The target is an archaeal glutamate synthase alpha subunit C-terminal domain-containing protein: MAVEGRMGDFAGALMTGGTIVCFGEMGEGAGGGMERGTILAFKRPPLLPTFQYSCLYLPSFLPLLLRYLQREGLPVREEHLKGKYERYDGDLACSGKGEILVWREGTC

The starting design is a 91-residue minibinder: SSKRRVVERIAEEAARLARRQGLSESETREALRLILRALRAEGAISEDFVDEMERYFDENPIVDALPEGDPNESFASFMDEMVRMIEAVLN

The site has a largely hydrophobic helical face, where target F61, L64, L65 and Y68 lie beside R67 and R71, and a more polar region of loops and strands around target R36, G37, T38 and E99. The binder meets it mainly through helices 2 and 4. All structures and changes in binding described here are computed, and none is measured. Each variant makes substitutions in the binder, working from the best design so far.

In helix 2, I35 grazes target L64 and L39 rests against it. What does I35M/L39V do?

Prediction: The variant ranks lower and is dropped. M35 only brushes target F61 and L64, while V39 still meets L64. The shorter valine may cover it less well, but either substitution could be responsible.

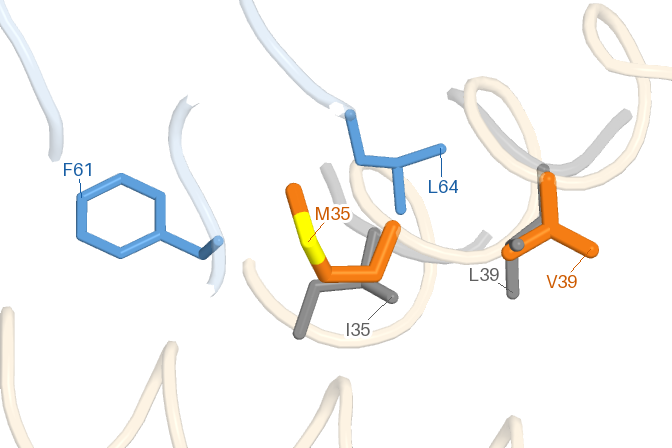
I35M/L39V beside target F61 and L64, with old side chains gray, new ones orange and target residues blue. Only one of the repeated predictions is pictured each time, with dashes for its possible hydrogen bonds; the text goes by what most predictions agree on, which may be fewer bonds.

L23, in a binder loop, lies against target R36. How does L23E fare?

Prediction: It ranks far lower, and the binder cannot be placed reliably. Although glutamate can pair with arginine, this position probably needs a nonpolar side chain against the arginine's stem. L23 stays.

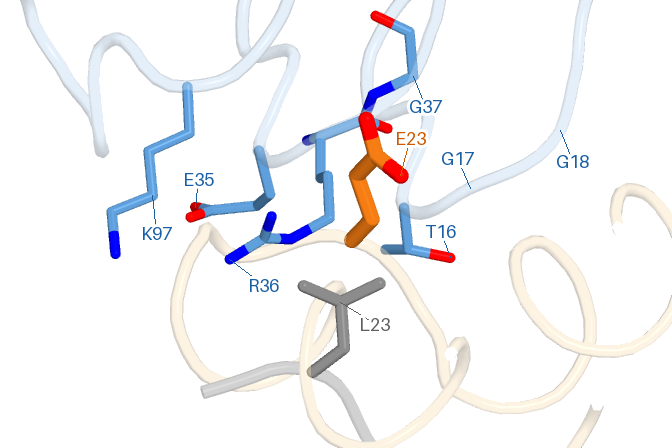
L23E laid onto the earlier design's pose, near target G17, R36 and G37.

A41 in helix 2 touches target Y68. What follows from enlarging it with A41L?

Prediction: The modelled interface deteriorates, so alanine remains. L41 contacts target Y68 and R71, with a backbone hydrogen bond to R71, but binder F75 loses its contacts with target R36 and K97. The added bulk may shift the whole binder.

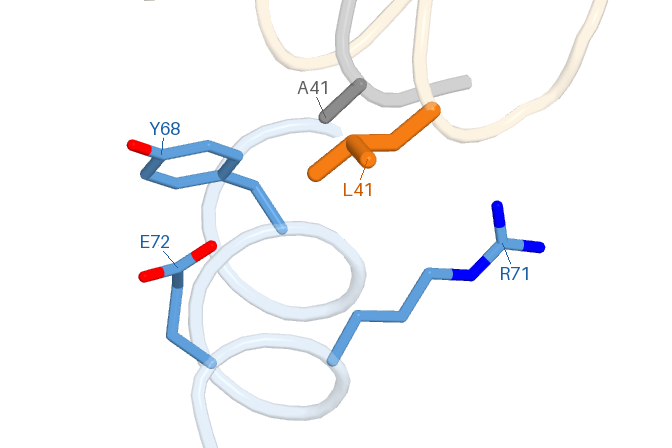
A41L with target Y68, R71 and E72.

F75 in helix 4 leans on target R36 and G37, and its backbone hydrogen-bonds to target K97 and E99. What happens with F75T?

Prediction: The ranking is about the same, and the substitution is not adopted. T75 gives up the R36 and K97 contacts but hydrogen-bonds to the backbone of G37, which may offset the loss.

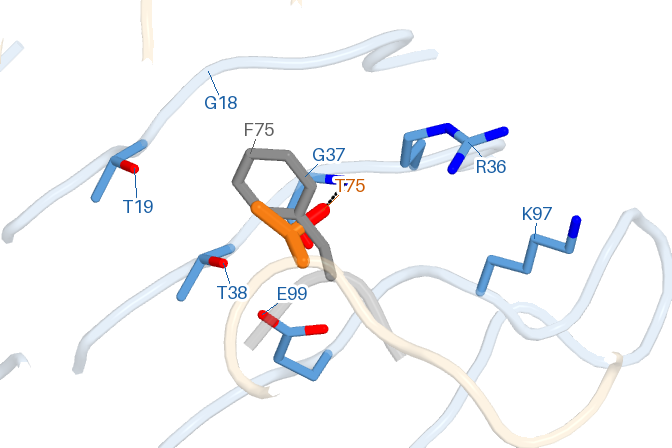
F75T among target R36, G37, K97 and E99.

R37 and A41, a turn apart on helix 2, both contact target Y68. Where does R37E/A41S rank?

Prediction: It ranks higher and becomes the best design so far. Both positions still meet Y68, while the S41 side chain and the backbones of binder A38 and S41 hydrogen-bond to target R71. A small hydroxyl plausibly suits that arginine, though this pair alone cannot assign the credit.

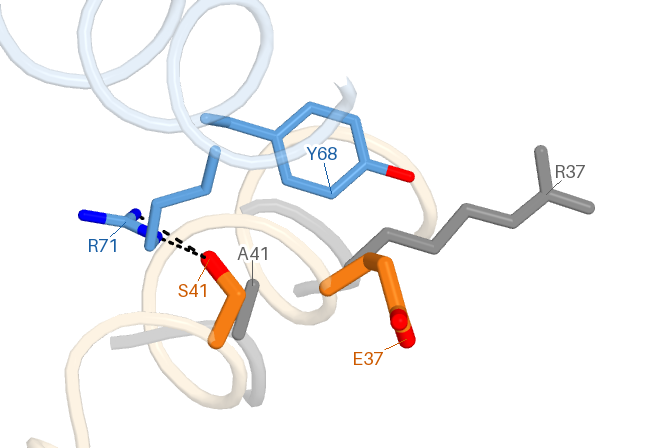
R37E/A41S beside target Y68 and R71.

Binder F75 now touches target G18 as well as R36 and G37, with its backbone bonds intact. What does F75N bring?

Prediction: The modelled interface improves, and N75 is carried forward. It stays against R36 and G37 and trades the backbone bonds for a hydrogen bond to target T38, while the backbone of binder S74 gains one to R36. The amide may reach polar partners that threonine cannot.

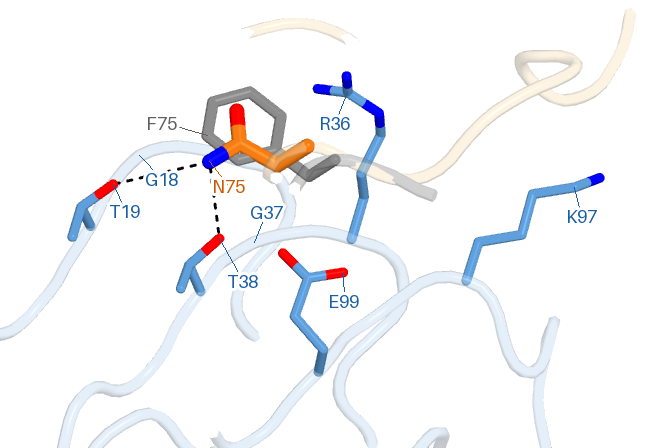
F75N among target G18, R36, G37 and T38.

A38 in helix 2 sits against target L64 and Y68, its backbone bonded to target R71. What is the effect of A38Q?

Prediction: This variant ranks far lower, with no dependable binding arrangement. The space probably fits a methyl group and little more, so A38 is retained.

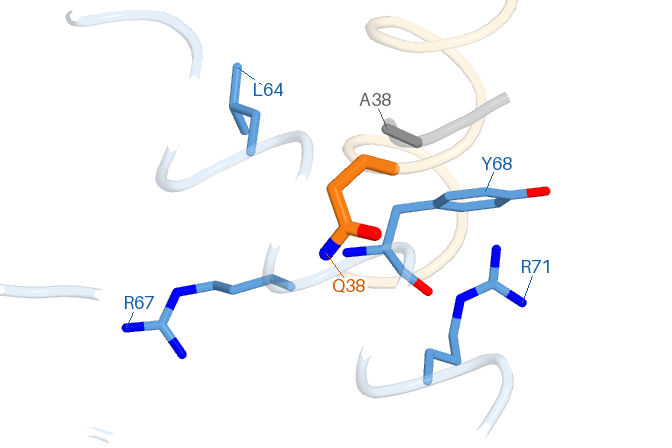
A38Q with target L64, R67, Y68 and R71.

On the same helix, E37 contacts target Y68 and L39 contacts target L64. How does E37R/L39D compare?

Prediction: Predicted affinity is far lower, and the pair is discarded. Both new residues merely graze their partners, and two hydrogen bonds to target R71 disappear, although binder D70 gains a salt bridge to target K97. A carboxylate beside hydrophobic L64 is a likely cause, but the substitutions arrive together.

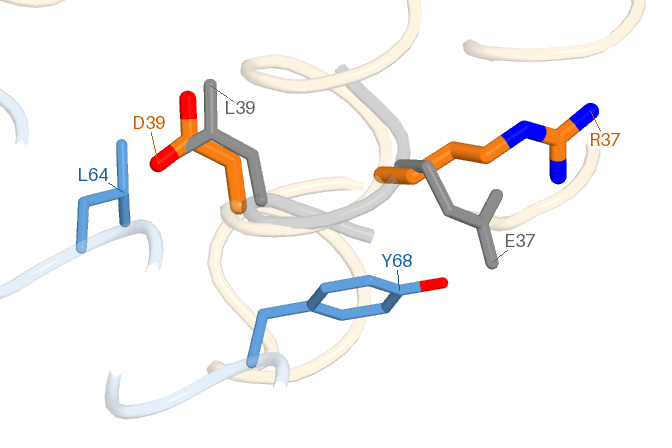
E37R/L39D beside target L64 and Y68.

What about E37R alone, which replaces the glutamate lying on target Y68?

Prediction: The ranking holds about level, so E37 stays. R37 rests on Y68 too, suggesting that charge matters little here. This points to L39D as the source of the preceding loss, and to A41S as the source of the gain from R37E/A41S.

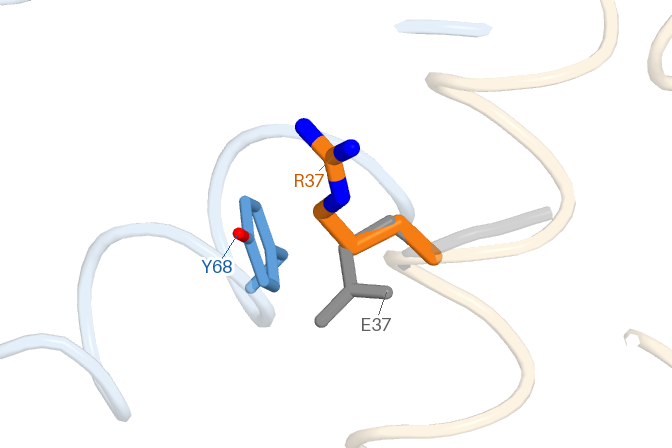
E37R beside target Y68.

In helix 4, N75 touches target R36 and G37 and bonds to T38, while V83 meets target F61 and L64. What comes of N75K/V83T?

Prediction: The pair ranks far lower and is dropped, as no trustworthy complex emerges. Lysine may be repelled by target R36, or threonine may be too polar for the hydrophobic face; their effects cannot be separated.

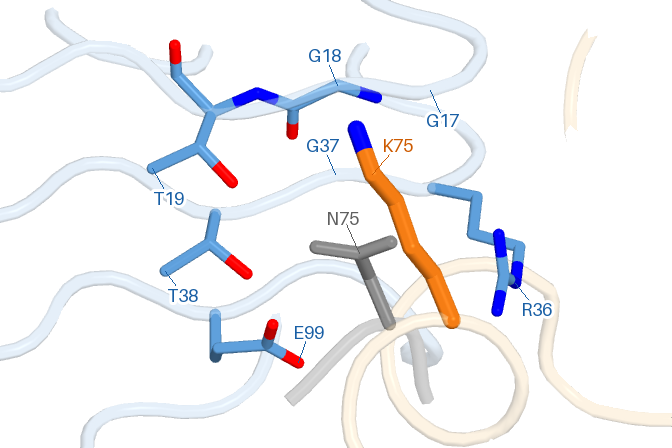
N75K laid onto the earlier design's pose, near target R36, G37 and T38.

E27 in helix 2 now only skims target T16 and R36, and the backbone of binder loop residue E73 bonds to R36. What does E27K/E73A do?

Prediction: Predicted affinity is essentially unchanged, and neither substitution is kept. K27 hydrogen-bonds to the backbone of T16, while A73 loses the bond to R36, so gain and loss may cancel.

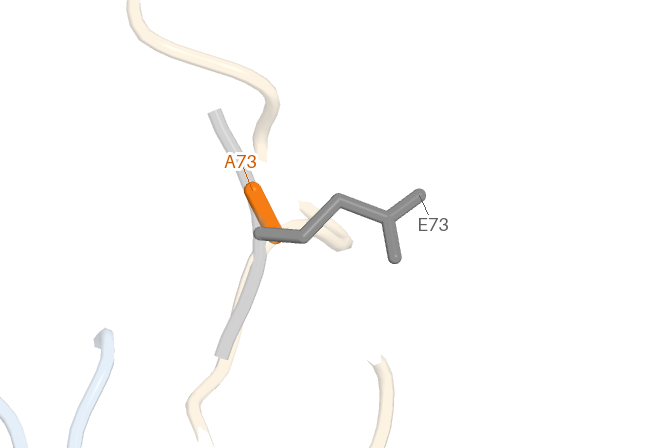
E73A, with no target residue close enough to be drawn.

E42 in helix 2 forms salt bridges with target R67 and R71. How does the interface respond to E42N?

Prediction: The modelled interface deteriorates, and E42 remains. N42 hardly reaches either arginine, and binder A38 loses its bond to R71. The shorter, neutral amide apparently cannot stand in for a carboxylate between two positive charges.

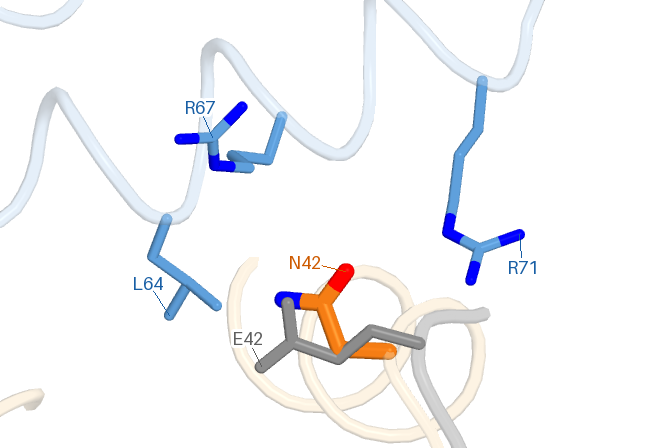
E42N with target L64, R67 and R71.

D80 in helix 4 nestles against target P59 and S60, hydrogen-bonding to the S60 side chain and the backbone of target S60 and F61. Where does D80W rank?

Prediction: It ranks far lower, leaving the binder's placement uncertain. Tryptophan probably crowds this spot and cannot reproduce the compact carboxylate's hydrogen bonds. D80 stays.

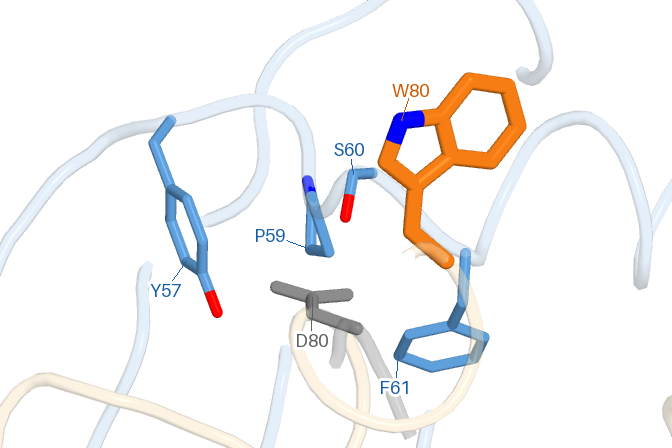
D80W near target Y57, P59, S60 and F61.

Binder A38 is tucked against target L64 and Y68, and R84 in helix 4 hydrogen-bonds to target S60. What happens with A38R/R84K?

Prediction: The variant ranks far lower and is set aside, with no reliable docking. Given A38Q, crowding at position 38 is the likelier cause, though R84K may contribute.

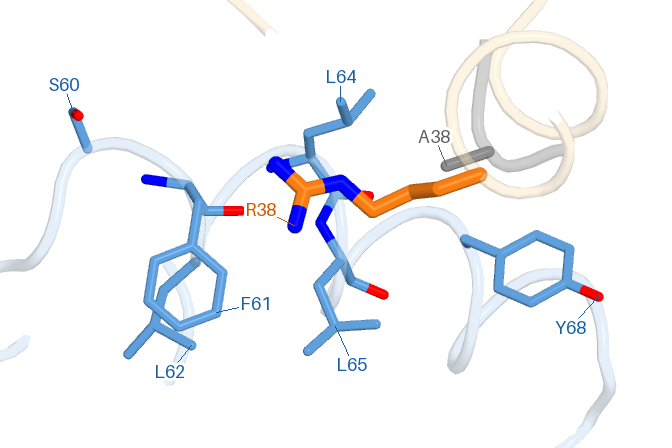
A38R laid onto the earlier design's pose, near target L64, L65 and Y68.

M79 in helix 4 lies against target F61. How does an aromatic partner, M79W, fare?

Prediction: Predicted affinity is much lower, so methionine is retained. W79 still meets F61, but binder A38 loses its bond to target R71, and binder S74 its bonds to target R36 and R87. The rigid indole may displace the binder where flexible methionine fits.

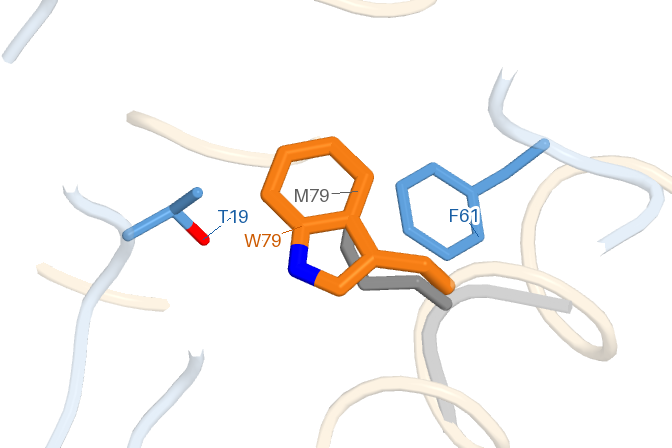
M79W beside target T19 and F61.

Binder loop residue E73 bonds to target R36 through its backbone. What follows from removing its side chain with E73G?

Prediction: The variant ranks higher and becomes the best design so far. G73 keeps that bond, and R36 gains a hydrogen bond with the backbone of binder G22 and a salt bridge with binder E27. Binder S74 and N75 release R36, and the S41 backbone releases target R71. Glycine's flexibility may let the binder settle differently around R36.

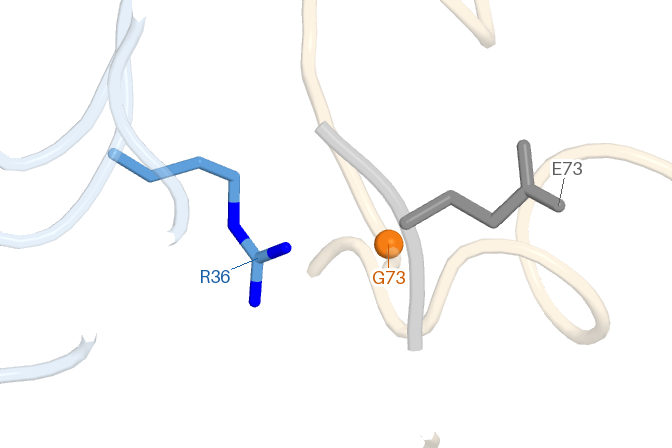
E73G beside target R36.

I35 in helix 2 makes only glancing contact with target L64. What is the effect of I35L?

Prediction: The modelled interface is much the same, and I35 stays. L35 just brushes target F61 and L64, probably too lightly for its branching to matter.

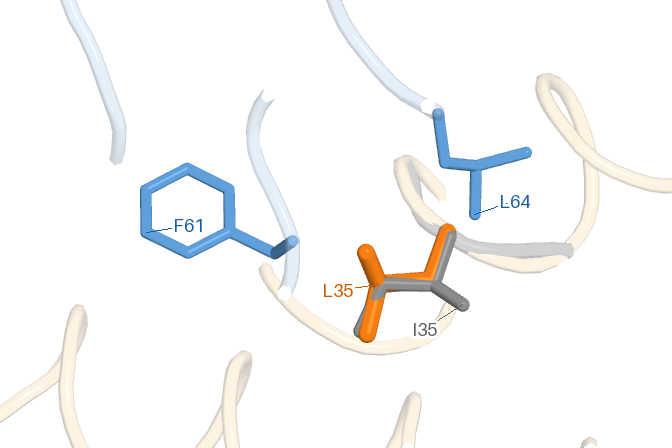
I35L near target F61 and L64.

R20 in helix 1 has no consistent contact with the target. How does R20K compare?

Prediction: It ranks about level and is not adopted. K20 likewise finds no lasting partner, as expected for a swap that preserves charge away from the interface.

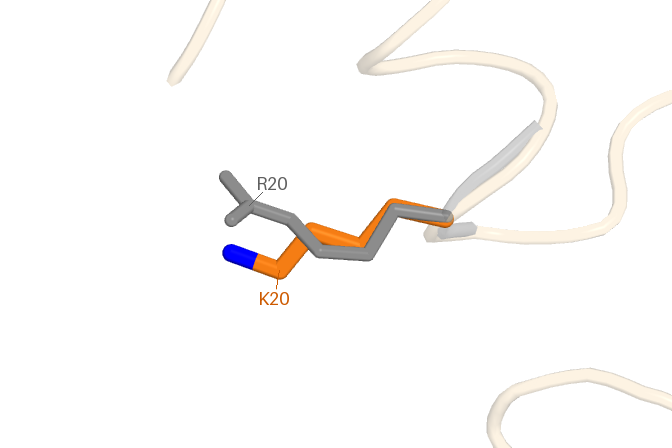
R20K, with no target residue close enough to be drawn.

The best design overall carries R37E/A41S/E73G/F75N, ranks far higher than the start and has a confidently predicted interface: SSKRRVVERIAEEAARLARRQGLSESETREALRLILEALRSEGAISEDFVDEMERYFDENPIVDALPEGDPNGSNASFMDEMVRMIEAVLN

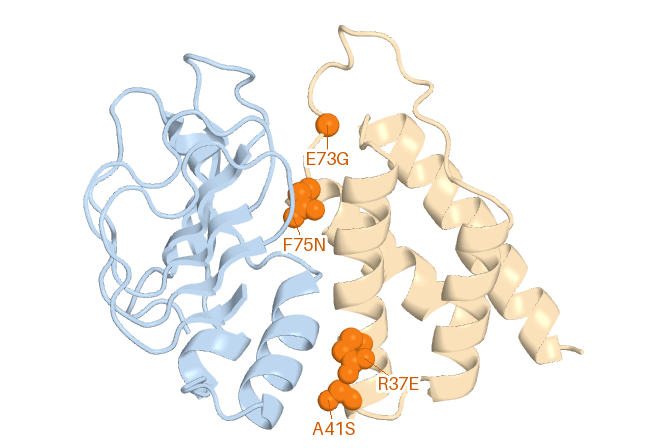
The whole final complex, with the target pale blue, the binder pale orange and side chains that differ from the start as orange spheres.

What does this target want from a binder? The predictions favor a closely fitted nonpolar center, with binder L34, A38 and L39 against target L64, L65 and Y68, and binder A76, M79 and V83 against target F61. Around it they favor specific polar partners: an acidic E42 for target R67 and R71, a small hydroxyl at 41 for R71, and aspartate at 80 for the backbone of target S60 and F61. At 75 they prefer asparagine, which ends up hydrogen-bonded to target G18, T19 and T38. Near target R36 they favor leucine at 23 and glycine at 73, while binder positions 20, 35 and 37 tolerate the single swaps tried.

The predictions weigh against extra bulk at binder positions 38, 41, 79 and 80, against a neutral amide at 42, and against an acid in place of L23 or, most likely, L39.